The nanobody covered a mostly helical face of a wheat pectinesterase inhibitor domain-containing protein, where exposed hydrophobic side chains lay among polar ones. The structures and binding verdicts here all came from computation, not experiment.

Target: MQQGHINLSPSHKEETTAYAILVLSAAVESTRTTSHTLTYQLQKNASISVQERAFYGACLTDYVAALNSLYHTLVVMLPNCFFQGINDDYLSALASVNSCRDRFIGPAMYMSPVYPLVLADRNKALLAYSLGKLLL

Starting nanobody: QVQLVESGGGLVQAGGSLRLSCAASGFDINGLFAAWYRQAPGKEREWVAAIQHKKDAGKYADSVKGRFTISRDNAKNTVYLQMNSLKPEDTAVYYCYVVGDREYWGQGTQVTVSA

Backbone model:
């Protein structure tokens, strides 16, 4: 992989990109797993209220948006050394995960099995973003 | 059942054009990240084009930039790759790739460009 406008040595740049890919891949996997958990709650949990079903559905929409942003960087931008613009993907994904996080209020913050997963996904996406910034 | 089905491949002379289609069923492709990949005989699969989530602008590999255009038609639940000024080097199986709640791949469509 080649990046012509970066001042780092080729081996340091390639190593940093490899770590960025690994950390982003972990964030994607975690986010995808939470997306499946949301789907399971919506499809199989008869005990959730109409109100809970509505915000879990909105969270699933947030998560699909986050996955789409992260996958764009994971499979297109980083492998092809297209570093210009990766911030938009990371920040869009973080905004989407935060939107889901913010839907949890009151008892949901400590009763929902999804809330701690959303917090973990946000942290992994933030770490991925921090590494991706090194390539700009 | 969720699937992607590519079509529009075939045999064409150099300089010609083809339009590949990728029709999604079982989910709504509207606004999703989509890409085209290709694999020539004896080579690794390579990225060709992508259209970003909720955007209409595409990104392209250098080898196809200016000749290929990725687009989508939300009403038809379909992603397209318009391929113009085709070269023998473009001969490959072309695969559609879409991200929803997970990665989806099509089965591929053969494009053969004769000299």
């Amino acid at each position: 992989m080649q990046q012509g406008h970066i001042n780092l040595s080729p081996s340091h740049k390639e190593e940093t990109t490899a770590y960025a890919i690994l950390v982003l891949s972990a964030a994607v996997e975690s986010t995808r797993t939470t997306s499946h958990t949301l789907t399971y709650q919506l499809q199989k949990n008869a005990s959730i209220s109409v109100q809970e079903r509505a915000f879990y559905g909105a969270c699933l929409t947030d998560y699909v948006a986050a996955l789409n942003s992260l996958y764009h960087t994971l499979v297109v931008m980083l492998p092809n050394c297209f570093f210009q613009g990766i911030n938009d993907d990371y920040l869009s994904a973080l905004a989407s995960v935060n939107s889901c996080r913010d839907r949890f209020i009151g008892p949901a913050m400590y009763m929902s099995p999804v809330y701690p997963l959303v917090l973990a996904d946000r942290n992994k996406a933030l770490l991925a973003y921090s590494l991706g910034k090194l390539l700009l | 059942q969720v699937q992607l089905v590519e079509s529009g491949g075939g045999l064409v002379q150099a300089g010609g054009s083809l339009r590949l289609s990728c029709a999604a069923s079982g989910f709504d492709i509207n606004g999703l990240f989509a890409a085209w990949y290709r694999q020539a005989p004896g080579k690794e699969r390579e990225w060709v084009a992508a259209i970003q989530h909720k955007k209409d602008a595409g990104k392209y590999a250098d080898s196809v930039k200016g000749r290929f255009t990725i687009s989508r038609d939300n009403a038809k639940n379909t992603v397209y790759l318009q391929m113009n000024s085709l070269k023998p080097e473009d001969t490959a199986v072309y695969y559609c790739y879409v991200v929803g709640d997970r990665e989806y791949w099509g089965q591929g469509t053969q494009v053969t460009v004769s000299a």

Numbering runs sequentially along each chain, without an antibody scheme. Every change was made in the nanobody, on the best design so far, called the incumbent.

## Mutant 1: D101F

D101, in CDR3, only grazed the target's S35, H36 and L67. With phenylalanine there, the nanobody was predicted to bind worse and could not be placed reliably. A rigid, nonpolar ring may have been a poor match for this partly polar patch.

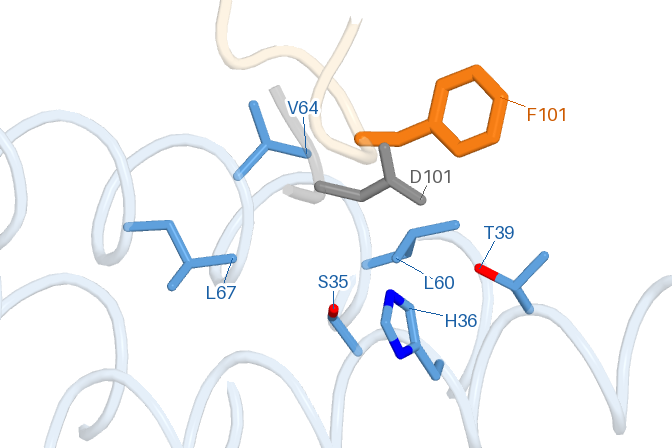
D101F near target S35, H36 and L67, with the old side chain gray, the new one orange and target residues blue. Only one of the repeated predictions is pictured each time, with dashes for its possible hydrogen bonds; only those that persist from model to model count as bonds in the text.

## Mutant 2: F33Q and K59W

F33, in CDR1, lay against target N68, Y71, H72, V75 and V76, and its backbone hydrogen-bonded to N68. K59, in CDR2, rested on target M77. The calculation strongly disfavored the pair, and no dependable arrangement emerged. Losing such a well-surrounded ring was a plausible cause, though the bulky tryptophan could also have hurt.

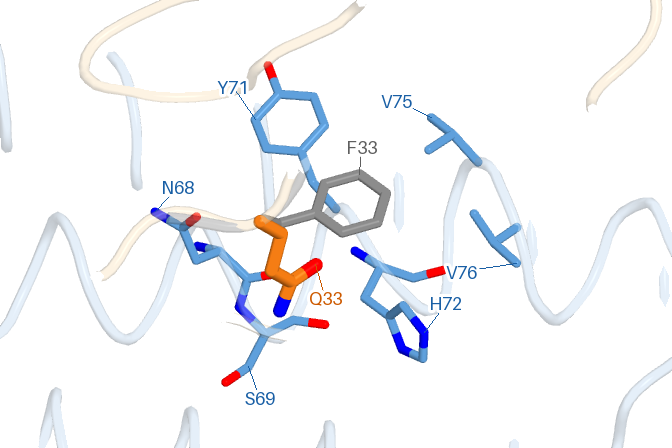
F33Q laid onto the earlier design's pose, among target N68, Y71, H72, V75 and V76.

## Mutant 3: F33Y and G100T

This mutant added a hydroxyl to the F33 ring and a branched side chain at G100, a CDR3 residue that skimmed target V64 and N68. Computed binding fell sharply, leaving the binding mode uncertain. Either addition might have crowded the interface.

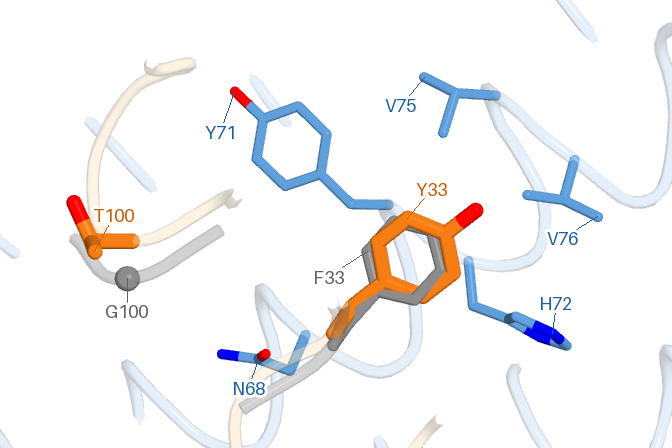
F33Y and G100T laid onto the earlier design's pose, with target N68, Y71, H72, V75 and V76.

## Mutant 4: H53V

H53, in CDR2, leaned on target A65 and N68. Valine was inferior by the score, and its complex could not be modelled with confidence. The shorter side chain perhaps failed to cover what the flat, polar imidazole had.

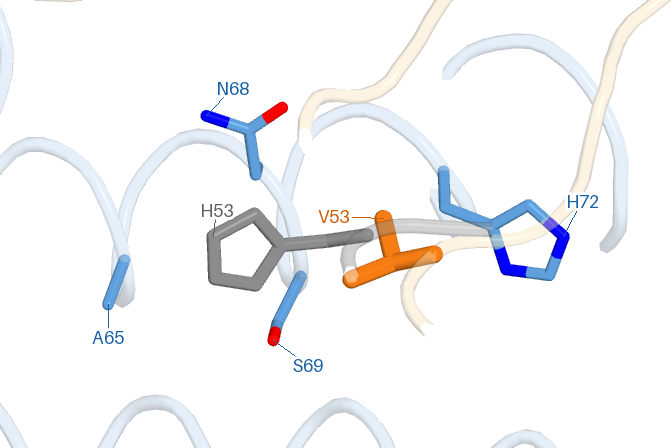
H53V beside target A65, N68, S69 and H72.

## Mutant 5: F33Y and E103N

Tyrosine at 33, in the target's N68–V76 patch, was paired with a change at CDR3's E103, which lay against target Y71. Together they were predicted to destabilize the complex greatly, and no trustworthy structure resulted. Both altered residues touching Y71, so their effects could not be separated.

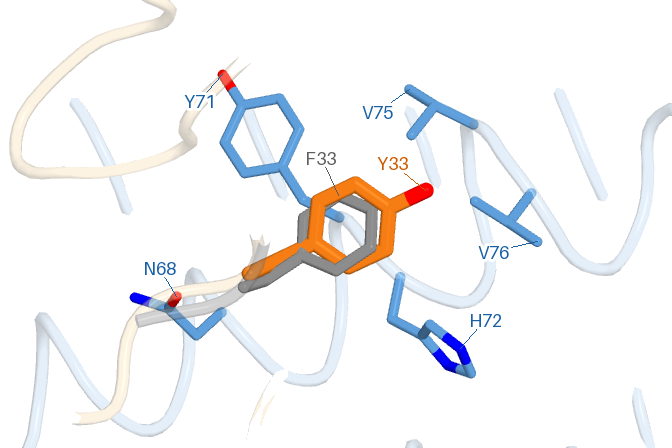
F33Y laid onto the earlier design's pose, near target N68, Y71 and H72.

## Mutant 6: V99S and G100T

V99, in CDR3, touched target L67, N68 and Y71 and hydrogen-bonded to N68 through its backbone, while G100 made only glancing contact. This mutant was predicted to bind far worse, with no reliable placement. Serine offered less nonpolar surface and threonine would have restricted the loop, so either could have been responsible.

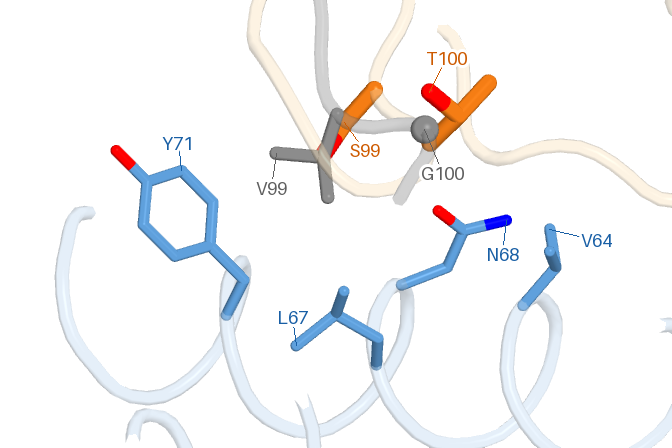
V99S and G100T opposite target V64, L67, N68 and Y71.

## Mutant 7: F33T

Here a lone threonine replaced the ring that touched target N68, Y71, H72, V75 and V76. Computed binding went down steeply, and the docking became uncertain. A small polar side chain probably could not span that patch.

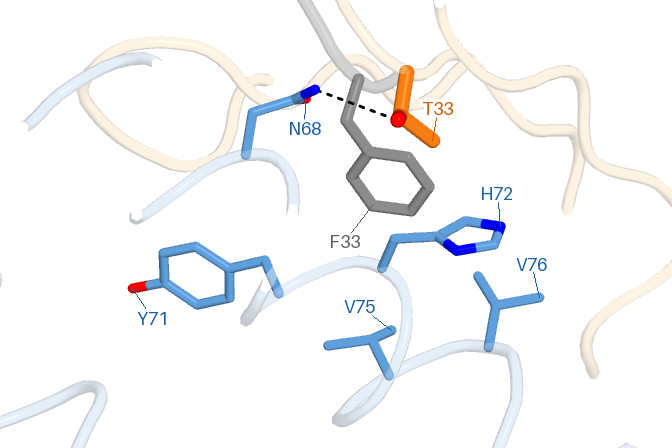
F33T facing target N68, Y71, H72, V75 and V76.

## Mutant 8: D101Q

The aspartate that brushed target S35, H36 and L67 became a longer, neutral glutamine. The calculation favored this change, making it the incumbent. Q101 hydrogen-bonded to the target's T39 and to the backbone of S35. Its extra reach and its ability to donate hydrogen bonds likely mattered, since phenylalanine had no such donor either.

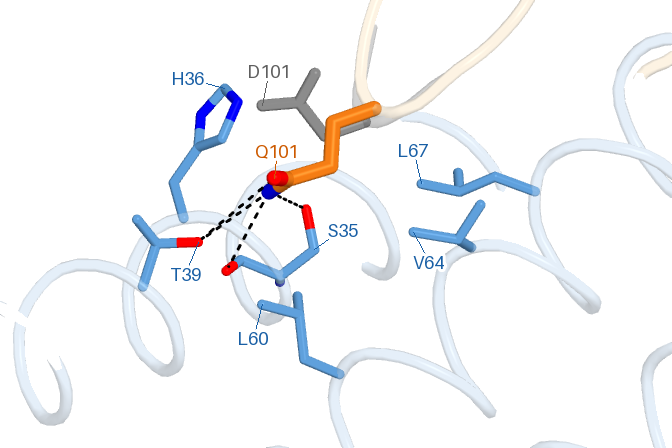
D101Q alongside target S35, H36 and T39.

## Mutant 9: V99Y and Q101S

In the incumbent, V99 contacted target N68 and Y71, and Q101 bonded to S35 and T39. Replacing both was far inferior by the score and gave no credible complex. Tyrosine may have been too large, serine too short, or both.

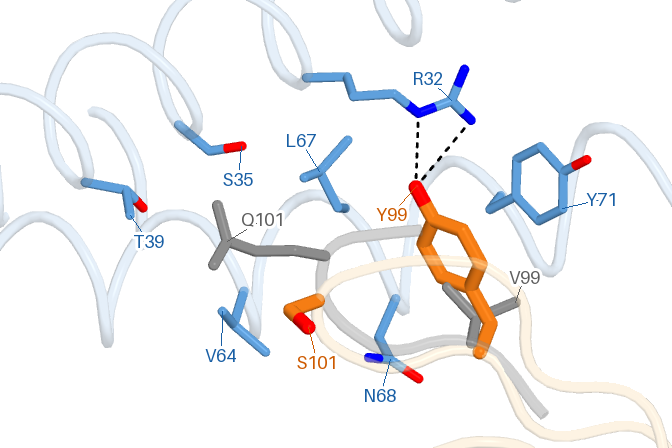
V99Y and Q101S with target S35, T39, N68 and Y71.

## Mutant 10: F33Y

Tyrosine was now tried alone, replacing the phenylalanine set among target N68, Y71, H72, V75 and V76. It was predicted to bind much worse, and its position on the target was unresolved. One hydroxyl was enough, suggesting that the ring's snug, partly hydrophobic site accommodated a polar tip poorly.

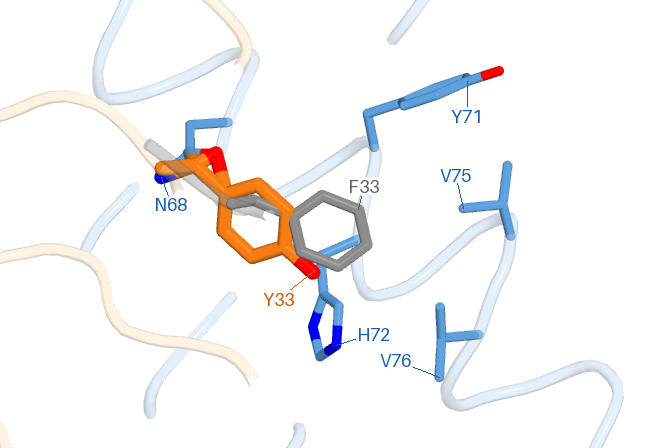
F33Y within the patch of target N68, Y71, H72, V75 and V76.

## Mutant 11: F33A

Alanine cut the same side chain, which reached from target N68 to V76, back to a methyl group. The change was heavily disfavored by the calculation, with no convincing structure. The backbone could still have bonded to N68, so the lost ring was the likely cost.

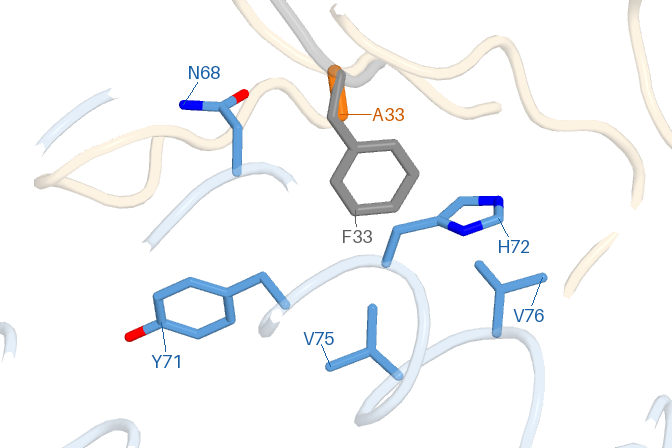
F33A laid onto the earlier design's pose, facing target N68, Y71, H72 and V76.

## Mutant 12: Y97F and V99N

Nanobody Y97 rested on target V75, and V99 on N68 and Y71. Computed binding went down for the pair. F97 touched Y71 instead, while N99 hydrogen-bonded to target R32, N68 and the V64 backbone and touched L67 and Y71. Nanobody E103 gained a hydrogen bond to Y71, but A50 and K59 lost contact with target V76 and M77. The added polar bonds apparently did not repay the lost packing and the cost of shedding water.

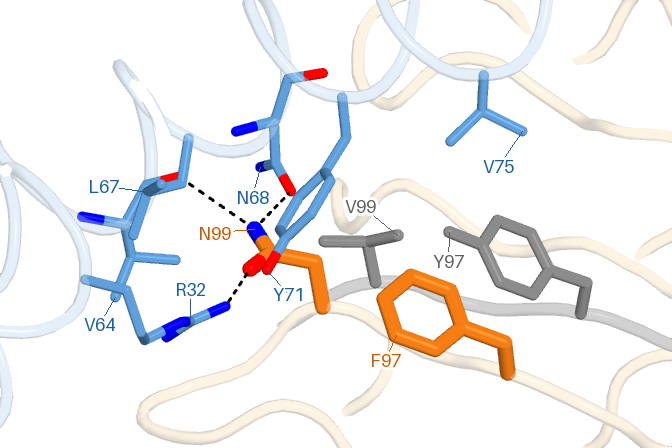
Y97F and V99N near target R32, V64, N68, Y71 and V75.

## Mutant 13: G100A

G100 lay just within reach of target V64, L67 and N68. Adding a methyl group was predicted to stabilize the complex greatly, and A100 joined Q101 in the incumbent. Alanine touched the same residues just as lightly, although the backbone of Q101 gained a hydrogen bond to target S35. The contacts hardly explained so large a gain. Alanine may have stiffened the loop without the bulk of threonine, which had appeared only in pairs.

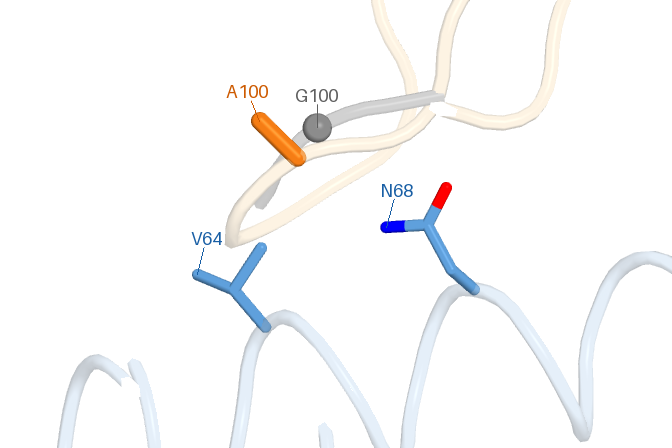
G100A next to target V64 and N68.

## Mutant 14: E103Q

E103 lay against target Y71, and glutamine kept its shape while removing its charge. The mutant was inferior by the score. Q103 still touched Y71, so the contacts offered no explanation, though the negative charge may have been useful.

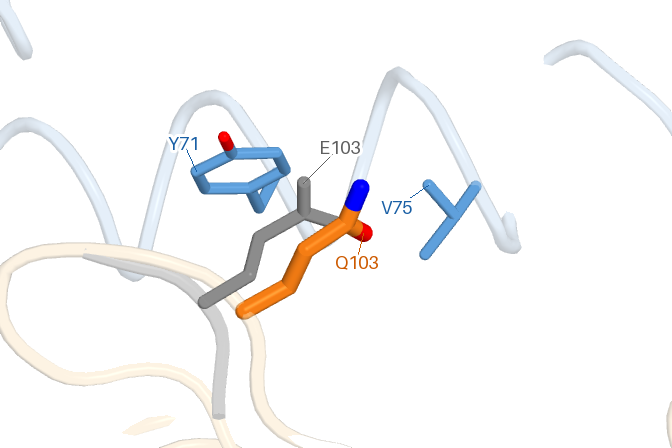
E103Q near target Y71 and V75.

## Mutant 15: Q52R and V99P

Q52, in CDR2, touched target H72 and hydrogen-bonded to D89. V99 contacted target L67, N68 and Y71. The pair was predicted to bind better, and both changes entered the incumbent.

R52 stayed against H72 and formed a salt bridge with D89. P99 kept the Y71 contact and the backbone bond to N68. Nanobody L32 gained contacts with target V64 and N68, F33 lost V75, and Q101 bonded to the S35 backbone rather than through its own. Charge pairing and a more rigid CDR3 were both plausible contributors, but neither change was tested alone.

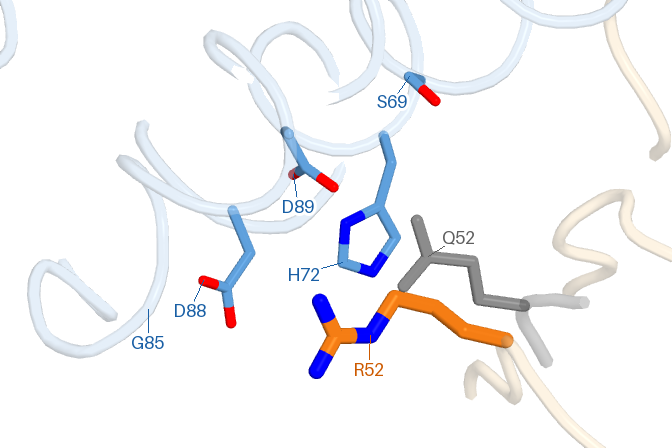
Q52R beside target H72, D88 and D89.

## Mutant 16: F33Y

Tyrosine was tried in this new background, where F33 touched target N68, Y71, H72 and V76. Computed binding dropped, and the incumbent stood. Y33 kept its backbone bond to N68 and its H72 contact, but left Y71 and V76 for target S69 and D89, hydrogen-bonding to the latter. Nanobody R52 gained a bond to target S92 but lost H72, A50 lost V76, and Q101 lost a backbone bond to H36. The hydroxyl seemed to find a polar partner at the expense of packing.

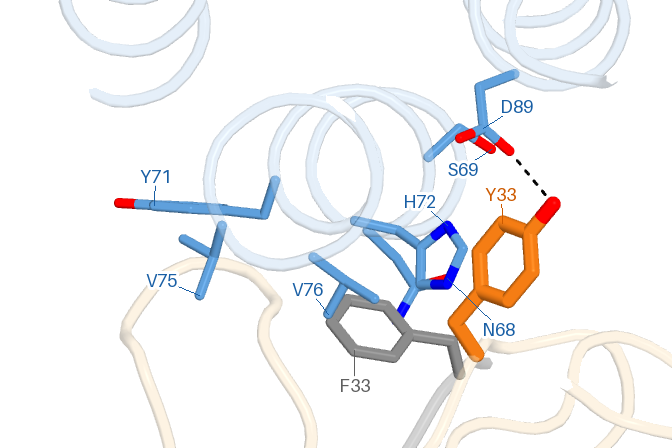
F33Y among target S69, Y71, H72, V76 and D89.

## What the predictions favored

The best design carried Q52R, V99P, G100A and D101Q. It was predicted to bind far better than the start, with a confidently modelled interface.

Final nanobody: QVQLVESGGGLVQAGGSLRLSCAASGFDINGLFAAWYRQAPGKEREWVAAIRHKKDAGKYADSVKGRFTISRDNAKNTVYLQMNSLKPEDTAVYYCYVPAQREYWGQGTQVTVSA

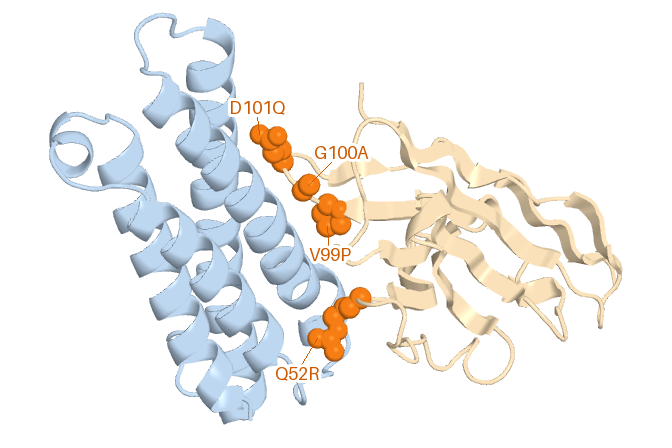
The final complex, with the target pale blue, the nanobody pale orange and the changed side chains as orange spheres.

The predictions favored phenylalanine at nanobody position 33, against target N68, Y71, H72 and V76. In CDR3, they favored alanine at 100 and a long, neutral hydrogen-bond donor at 101, reaching target S35 and T39. Arginine at 52, opposite target D89, and proline at 99, against Y71, were favored as a pair. H53 and E103 each outscored their single replacements, while W47 and A50, never varied, covered target V76.

The calculations argued against shrinking F33 or making it polar, putting phenylalanine at 101, and trading nonpolar packing for extra hydrogen bonds. Serine, asparagine or tyrosine at 99 and threonine at 100 were also suspect, though only as members of losing pairs.